# Editing a minibinder against a Crinkler domain protein

The target is a Crinkler effector protein N-terminal domain-containing protein from Suillineae, and the sequence used may be a single domain of it.

Target sequence: MYANYKLNCLVLGDDPNHIFPVNIAQTQTVGDLKKVIKDEKKHAFRDVDADGLKLWNVDLPLEGDTFEHLNGLKPDPKESLSPWVKLLKVFSEIPEEEHLHIVVQGPPAGELSVNIATLSSTLMAV

The site combines a largely hydrophobic helix near the target's C-terminus with neighbouring loops, strands and several lysines. The binder is a helical protein of 93 residues.

Starting binder: SSEELREIYRERIEEAGEEADDPREFFRVLRRILFELVRDFKRLRREAGGDDPALRREQREILRESIEYAETAAWQVQVRERQREARRRGAGQ

Backbone model:
Amino acid sequence: MYANYKLNCLVLGDDPNHIFPVNIAQTQTVGDLKKVIKDEKKHAFRDVDADGLKLWNVDLPLEGDTFEHLNGLKPDPKESLSPWVKLLKVFSEIPEEEHLHIVVQGPPAGELSVNIATLSSTLMAV
Amino acid sequence: SSEELREIYRERIEEAGEEADDPREFFRVLRRILFELVRDFKRLRREAGGDDPALRREQREILRESIEYAETAAWQVQVRERQREARRRGAGQ
């Protein structure tokens, strides 16, 4: 028997009032979750492929003072969820309904993105 | 060691992201940091006798990881810039 999860998600840097729910089966993967998140935030991520998103599992109660800490959140890239992992392995129990579960980050955009890519190519050649 | 350099430069990249006022300032500082990292890697290779494929492979992986951390810091710099612009618009009443 497979349960569906209802996951409260937030794009890092967005106002907490923009938290959005996502329904997904526990047998689906983090990669599947990225696709659903991109579809829900189509305009925010229109120039980003779903596999370009980074996701973190957080467990924060949806309380006013907890959200004041989100602007200082510095997710560690090494702790981001791997796309092949099934969600039932990410959540050992059914996620609590009144918590924030997933924080989403996109890649940098615009001139900064191009500059970092160019720098990376230059440094990797040496 | 290359592992010690990884931690030092990870912290420097994080600090650059936290301290930058805008994306152009961040990139200028980041570029300096990463060129210094590569220079330090070249020094370590010379001290090890010059030709150690395992060392070179380790250093390339650390550089790749450093670029990933830089991308995370870059996103955060861009988020702060958007927040600053929103506040300026709110003050224009």
């Amino acid at each position: 028997m497979y349960a569906n999860y209802k996951l409260n998600c937030l794009v890092l840097g967005d106002d907490p009032n923009h938290i959005f729910p996502v329904n997904i089966a526990q047998t689906q993967t983090v990669g599947d979750l990225k696709k659903v998140i991109k579809d829900e935030k189509k305009h925010a991520f229109r120039d980003v492929d779903a596999d370009g998103l980074k996701l973190w599992n957080v467990d924060l109660p949806l309380e006013g003072d907890t959200f004041e800490h989100l602007n200082g959140l510095k997710p560690d890239p090494k702790e981001s969820l791997s796309p092949w992992v099934k969600l039932l392995k990410v959540f050992s129990e059914i996620p609590e309904e009144e918590h924030l579960h997933i924080v989403v980050q996109g890649p940098p955009a615009g001139e900064l993105s191009v500059n970092i890519a160019t720098l990376s190519s230059t440094l990797m050649a040496v | 060691s290359s592992e010690e350099l990884r931690e030092i430069y990870r912290e420097r990249i994080e600090e650059a992201g936290e301290e930058a006022d805008d994306p152009r300032e961040f990139f200028r500082v980041l570029r300096r940091i990463l060129f210094e990292l590569v220079r330090d890697f070249k020094r370590l290779r010379r001290e090890a006798g010059g030709d150690d494929p395992a060392l070179r492979r380790e250093q390339r992986e650390i550089l790749r990881e450093s670029i990933e951390y830089a991308e995370t810091a870059a996103w955060q710099v861009q988020v702060r810039e958007r927040q600053r612009e929103a506040r300026r618009r709110g003050a224009g009443q």

Every structure and effect on binding here comes from a prediction model, so each is presumably a sensible estimate, but none is a measurement. Each mutant is made from the best design so far, called the baseline, and compared with it. Residues belong to the binder unless marked as the target's.

## Glutamate in place of Arg31

Q: What does reversing this charge in helix 2 do?

A: The edit is predicted to be neutral, and the baseline stays. Both side chains rest against target Leu119, which suggests that the contact uses their carbon stems and depends little on the charged tip.

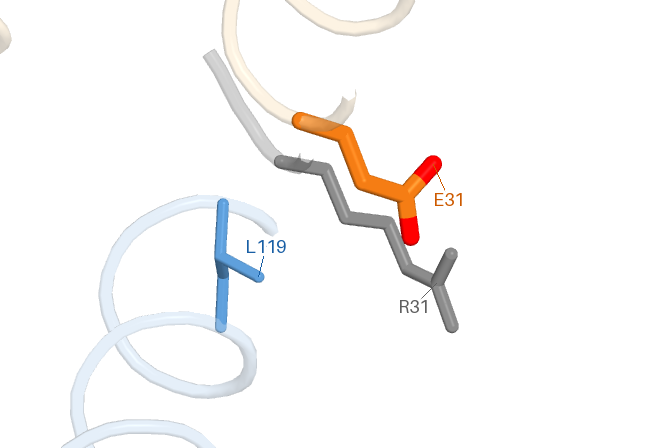
Glutamate (orange, new) in place of Arg31 (gray, old), with target Leu119 (blue). Dashes in these pictures mark polar contacts in a single prediction; the text counts only contacts that most of the models share.

## Arginine in place of Phe27

Q: How does a charged side chain compare with this helix 2 ring?

A: Predicted binding is far weaker, so Phe27 stays. Its ring lies against Leu112, Asn115, Ile116 and Leu119 on the target helix. The mutant cannot be placed reliably, so its contacts are unknown, but burying a charge on this greasy surface is probably costly.

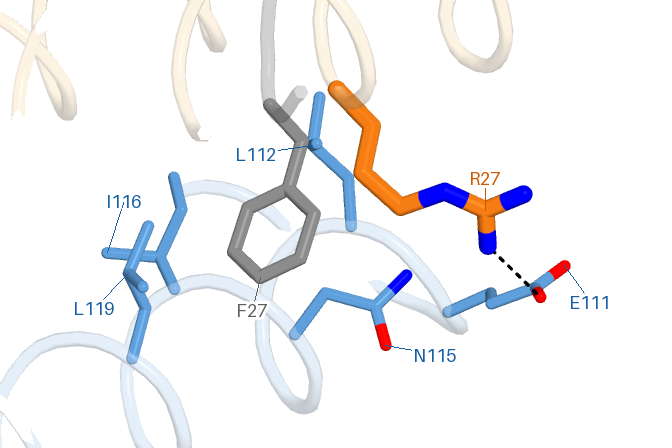
Arginine in place of Phe27, with target Leu112, Asn115, Ile116 and Leu119.

## Threonine in place of Trp75

Q: What follows from shrinking this helix 3 residue?

A: Predicted binding is about the same, and Trp75 is retained. Tryptophan touches target Phe45, Gln105, Gly106 and Pro107. Threonine still meets target Gln105 and hydrogen-bonds to the backbone of target Gly106. That bond, with new ones from Tyr69 and Gln83, may offset the lost packing.

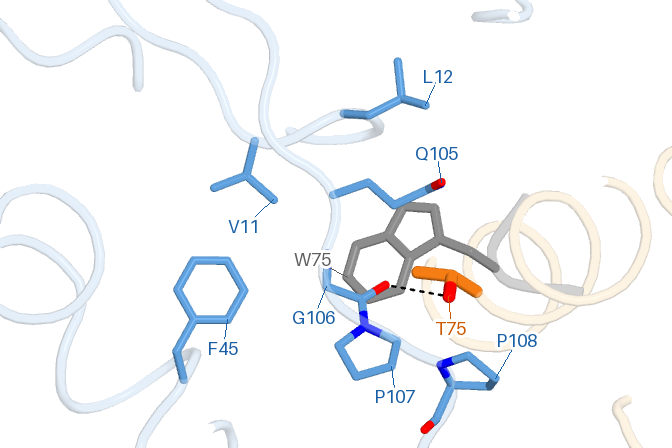
Threonine in place of Trp75, with target Phe45, Gln105, Gly106 and Pro107.

## Arginine in place of Gln83

Q: Does a positive charge late in helix 3 matter?

A: The mutant is predicted to bind far better and becomes the baseline. Glutamine only grazes target Gly13, whereas arginine forms a salt bridge with target Asp14 and both packs against and hydrogen-bonds to target His18. These gains seem to outweigh repulsion from target Lys41. Elsewhere, Arg24 pairs with target Glu111, and Trp75 engages target Leu12.

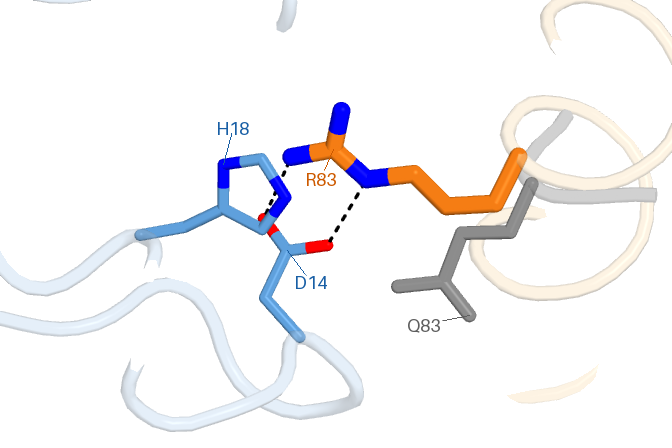
Arginine in place of Gln83, with target Asp14 and His18 and the old binder overlaid on the new pose.

## Isoleucine in place of Ala20

Q: What does extra bulk in this binder loop do?

A: It is predicted to weaken binding and is dropped. Neither residue touches the target consistently, yet Pro23 loses target Leu112 and Val79 loses target Gly13. The effect may be indirect, through the shape of the loop.

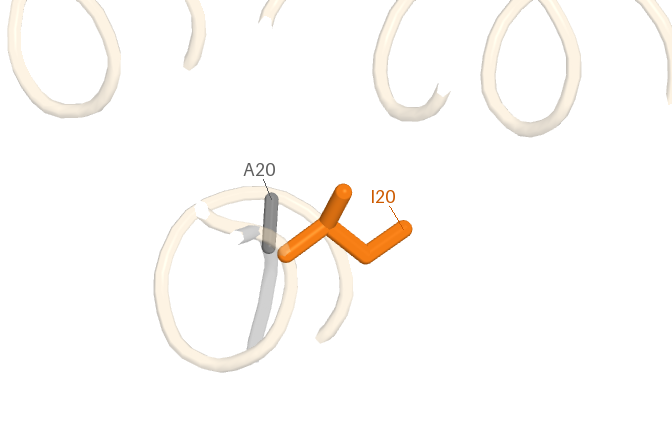
Isoleucine in place of Ala20, with no target residue near enough to draw.

## Tryptophan in place of Arg31, methionine in place of Phe35, histidine in place of Glu65, leucine in place of Glu68

Q: How do these edits to helices 2 and 3 fare?

A: They underperform badly in silico, and none is kept. Trp31 and Leu68 preserve contact with target Leu119 and Pro77 respectively, and His65 settles against target Lys78. Met35 only brushes target Leu123, where phenylalanine covers target Leu119 and Leu123. Thinner packing may contribute, but no single edit can be blamed.

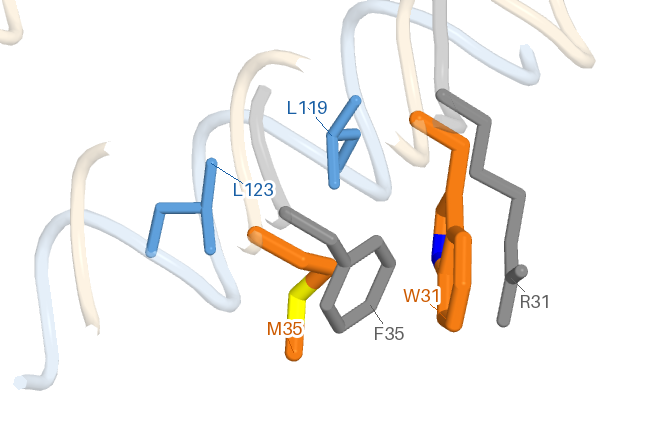
Methionine in place of Phe35 and tryptophan in place of Arg31, with target Leu119 and Leu123.

## Glutamate in place of Arg10 and of Arg31, glutamine in place of Glu65, leucine in place of Ile67

Q: What happens when helices 1, 2 and 3 change together?

A: Predicted binding is weaker, so the baseline stands. Glu10 gains a salt bridge to target Lys78, and the other edited positions keep their contacts. However, Glu68 leaves target Pro77 and Trp75 leaves target Phe45, losses that may outweigh the new charge pair.

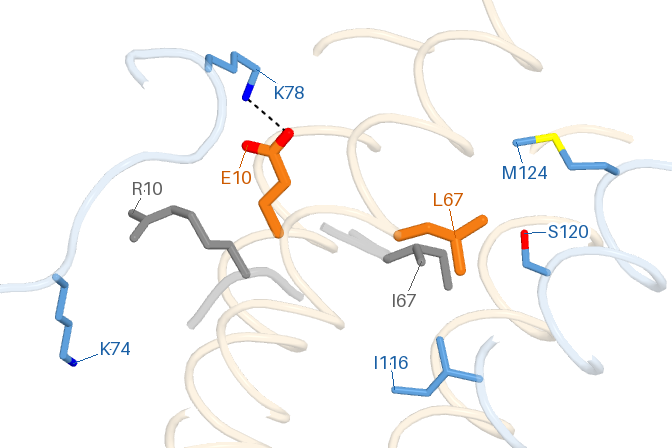
Leucine in place of Ile67 and glutamate in place of Arg10, with target Lys74, Lys78 and Ser120.

## Tyrosine in place of Leu34

Q: How does an aromatic ring fare at this helix 2 position?

A: It is predicted to be strongly deleterious, and Leu34 stays. Both residues meet target Leu119 and Leu123, but with tyrosine, Phe35 loses the former and Val38 and Leu63 lose the latter. Despite new contacts with target Met124, the larger ring probably disturbs a closely fitted hydrophobic cluster.

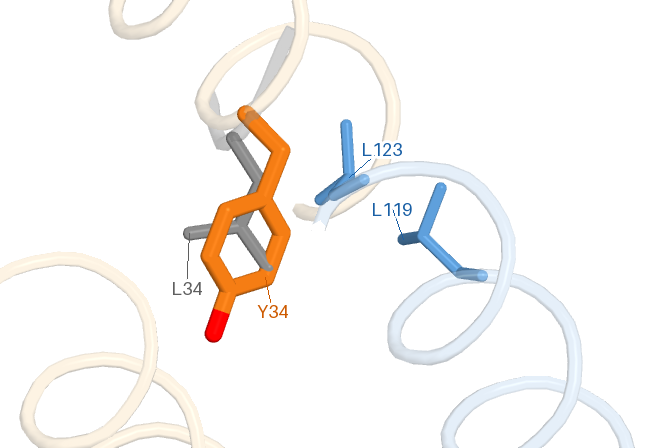
Tyrosine in place of Leu34, with target Leu119 and Leu123.

## Glutamine in place of Glu18 and of Arg83, glutamate in place of Tyr69 and of Gln78

Q: What comes of these charge changes in helices 1 and 3?

A: The mutant is predicted to bind far worse and is discarded. Gln83 gives up arginine's bonds to target Asp14 and His18, Glu69 lacks tyrosine's contact with target Pro77, and Trp75 loses target Leu12. Contacts at positions 18 and 78 are unchanged. Reverting position 83 is a likely contributor, given its earlier effect alone.

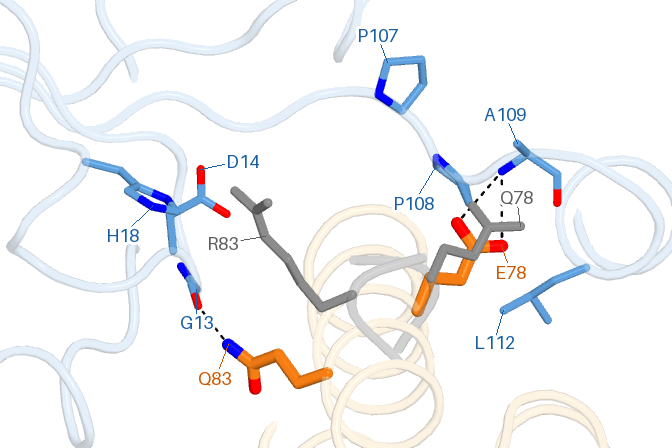
Glutamate in place of Gln78 and glutamine in place of Arg83, with target Asp14, His18, Pro108 and Ala109.

## Leucine in place of Gln76

Q: What does making this helix 3 residue nonpolar do?

A: It is predicted to strengthen binding, and Leu76 joins the baseline. Both side chains lie against target Leu12. The partner is the same, so the gain plausibly comes from matching it with a hydrocarbon, which avoids the cost of pulling an amide out of water.

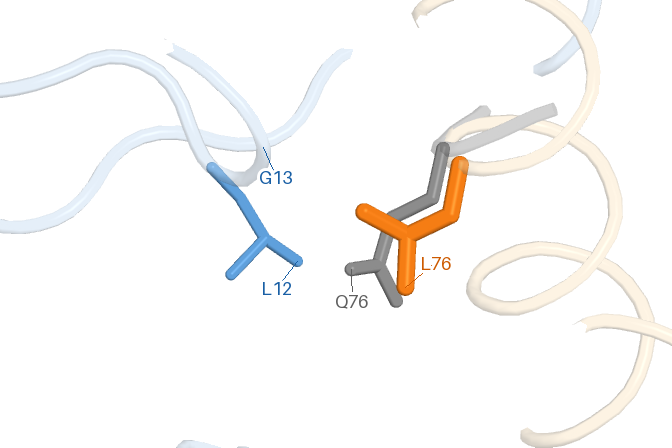
Leucine in place of Gln76, with target Leu12 and Gly13.

## Glutamine in place of Glu18

Q: Does removing this helix 1 charge matter on its own?

A: Predicted binding hardly changes, and the baseline keeps Glu18. Its salt bridge to target Lys74 disappears, while Glu14 comes to rest against that lysine. The neighbour may compensate, and salt bridges open to water often contribute little.

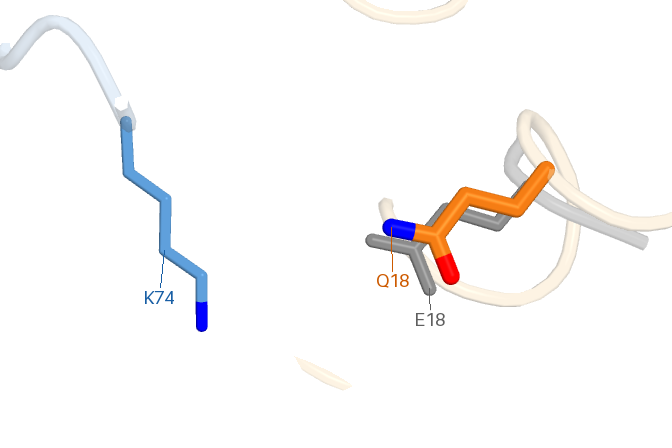
Glutamine in place of Glu18, with target Lys74.

## Tyrosine in place of Phe26, glutamine in place of Arg64, alanine in place of Leu76, isoleucine in place of Val79

Q: How does this combination in helices 2 and 3 perform?

A: Predicted binding is much weaker, and nothing carries forward. Positions 26, 64 and 79 still touch target Leu112, Met124 and Gly13 respectively, but Ala76 falls short of target Leu12. That gap is a plausible cause, though this mutant does not isolate it.

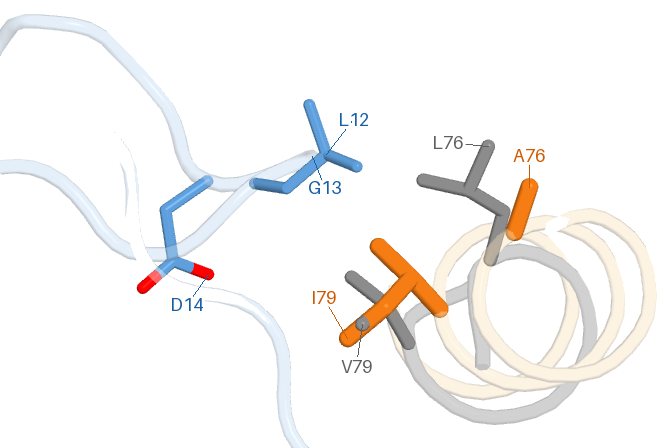
Isoleucine in place of Val79 and alanine in place of Leu76, with target Leu12, Gly13 and Asp14.

## Glutamine in place of Glu18, alanine in place of Leu34, aspartate in place of Thr72, glutamate in place of Gln78

Q: What is the joint effect of these edits across the three helices?

A: The set is predicted to be highly deleterious and is dropped. Asp72 loses threonine's hydrogen bond to target Gln105, and Gln18 loses target Lys74, while Glu78 keeps the backbone bond to target Ala109. Ala34 still touches target Leu119 and Leu123, but Arg31, Phe35 and Val38 lose contacts there. Both looser packing and lost polar bonds could contribute.

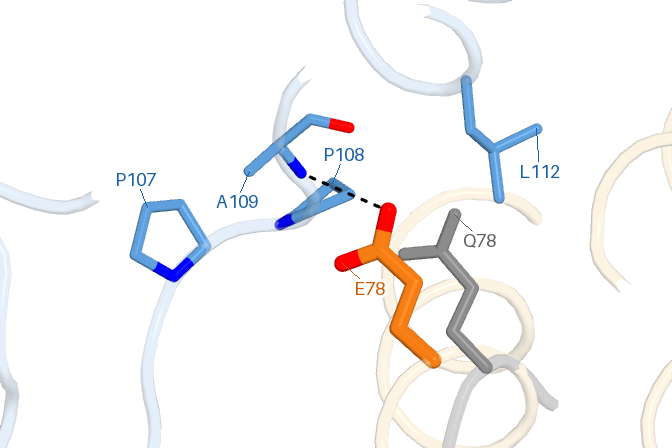
Glutamate in place of Gln78, with target Pro108, Ala109 and Leu112.

## Methionine in place of Pro23, histidine in place of Arg24, tyrosine in place of Phe27, tryptophan in place of Val79

Q: What results from editing early helix 2 along with helix 3?

A: This mutant underperforms in silico, leaving the baseline as it is. Trp79 reaches beyond target Gly13 to target Val11, Asp14 and Ala44, and Met23 keeps target Leu112. However, His24 loses the salt bridge to target Glu111, Tyr27 loses target Ile116, and Trp75 loses target Leu12. The added contacts apparently do not repay these losses.

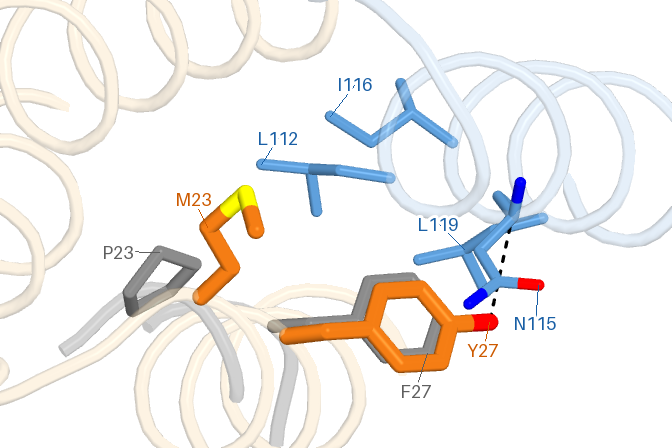
Tyrosine in place of Phe27 and methionine in place of Pro23, with target Leu112, Asn115, Ile116 and Leu119.

## Isoleucine in place of Phe35, tryptophan in place of Glu65, leucine in place of Tyr69, lysine in place of Arg83

Q: How do one edit in helix 2 and three in helix 3 combine?

A: The mutant outperforms the baseline in silico and replaces it. Trp65 lies against target Lys78, which glutamate only skims, and an indole ring can suit a lysine's stem and charge. Leu69 keeps target Pro77, and Lys83 keeps the bond that arginine by now makes to the backbone of target Gly13. Ile35 largely withdraws from target Leu119 and Leu123.

Elsewhere, Arg60 and Ile67 gain contacts with target Met124, and Glu68 pairs with target Lys54. The credit belongs to the set as a whole.

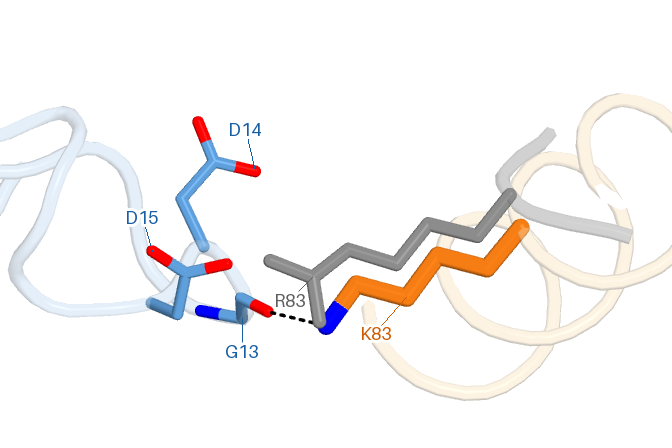
Lysine in place of Arg83, with target Gly13, Asp14 and Asp15.

## Valine in place of Leu76

Q: What does a shorter branched side chain do here in helix 3?

A: It is predicted to be neutral, so Leu76 remains. Valine still reaches target Leu12, and Trp75 adds contact with target Pro107. Either branched hydrocarbon seems sufficient for this patch.

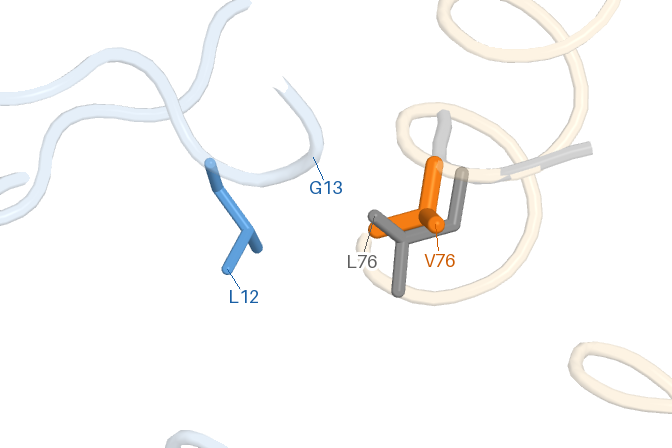
Valine in place of Leu76, with target Leu12 and Gly13.

## Proline in place of Leu76

Q: What does a cyclic residue do at the same position?

A: Predicted binding is far weaker, and the edit is rejected. Proline scarcely reaches target Leu12, while Glu68 loses target Lys54 and Ala74 loses target Leu112. Lacking a backbone amide hydrogen, proline may also distort helix 3.

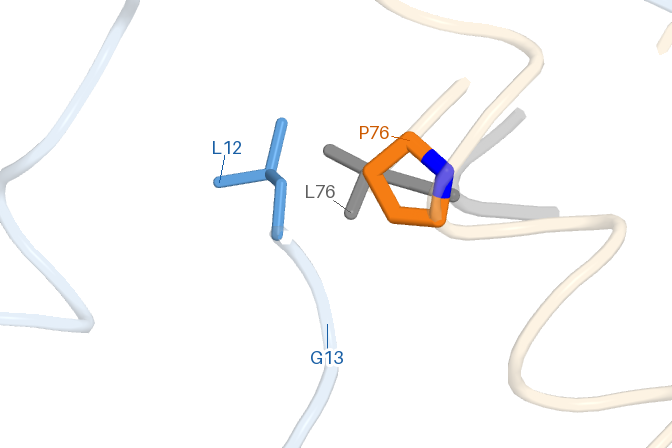
Proline in place of Leu76, with target Leu12 and Gly13.

## Alanine in place of Leu76

Q: How does alanine fare here as the only edit?

A: It is predicted to weaken binding sharply, and Leu76 stays. Steady contact with target Leu12 vanishes, as does the salt bridge from Glu68 to target Lys54. Since alanine favors helices, too little hydrophobic reach is the simplest explanation covering both it and proline.

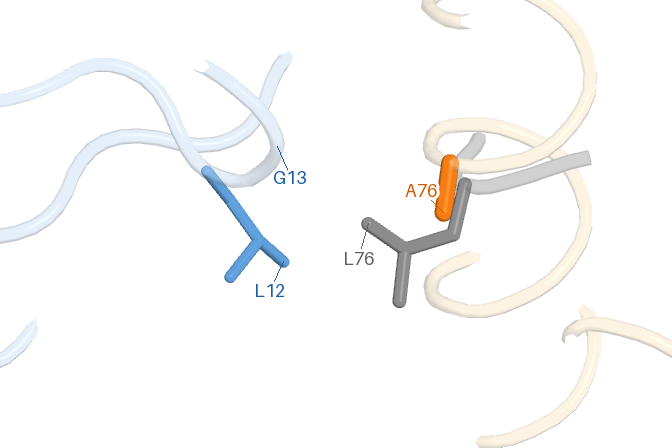
Alanine in place of Leu76, with target Leu12 and Gly13.

## Isoleucine in place of Arg31 and of Leu34, lysine in place of Arg60, glutamate in place of Thr72

Q: What do these paired edits in helices 2 and 3 produce?

A: The mutant is predicted to bind much worse and is set aside. Both isoleucines keep their partners on the target helix, but Lys60 loses target Met124, and Glu72 trades a hydrogen bond with target Gln105 for contact with target Leu12. Pro23 and Phe26 leave target Leu112 while Ile35 and Arg39 gain contacts farther along, suggesting a shift of helix 2 that cannot be assigned to one edit.

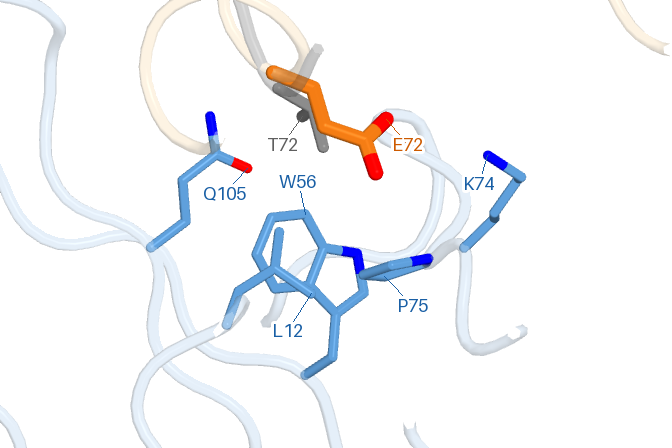
Glutamate in place of Thr72, with target Leu12, Trp56 and Gln105.

## The resulting design

The best design has isoleucine in place of Phe35, tryptophan in place of Glu65, leucine in place of Tyr69 and of Gln76, and lysine in place of Gln83. Its predicted binding is far stronger than the starting binder's, and its interface is modelled with confidence.

Final binder: SSEELREIYRERIEEAGEEADDPREFFRVLRRILIELVRDFKRLRREAGGDDPALRREQREILRWSIELAETAAWLVQVRERKREARRRGAGQ

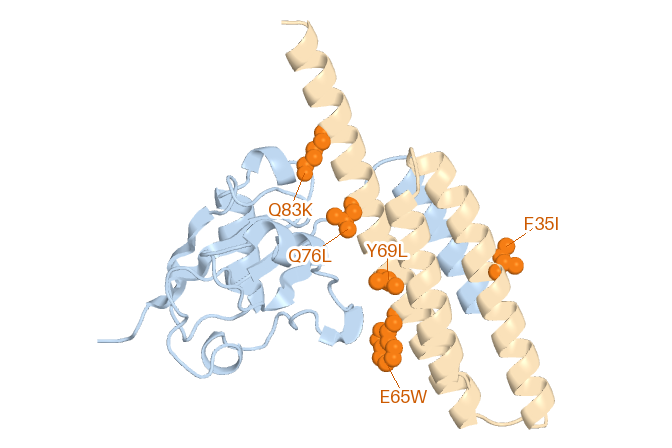
The whole final complex, with the target pale blue, the binder pale orange and the changed side chains as orange spheres.

## What this target wants

The predictions favor a fitted hydrophobic face against the target helix from Leu112 to Met124, with phenylalanine at binder position 27 and leucine at 34. On binder helix 3, they favor leucine or valine at 76 against target Leu12, and a long positive side chain at 83 near target Gly13 and Asp14. Trp65, Leu69 and the hydrogen-bonding Thr72 have support only from combined edits. Positions 18, 31 and 75 each tolerate the one substitution tried alone.

The predictions argue against arginine at 27, tyrosine at 34, alanine or proline at 76, and isoleucine at loop position 20. They also suggest avoiding edits that gain a new contact at the expense of the packing around them.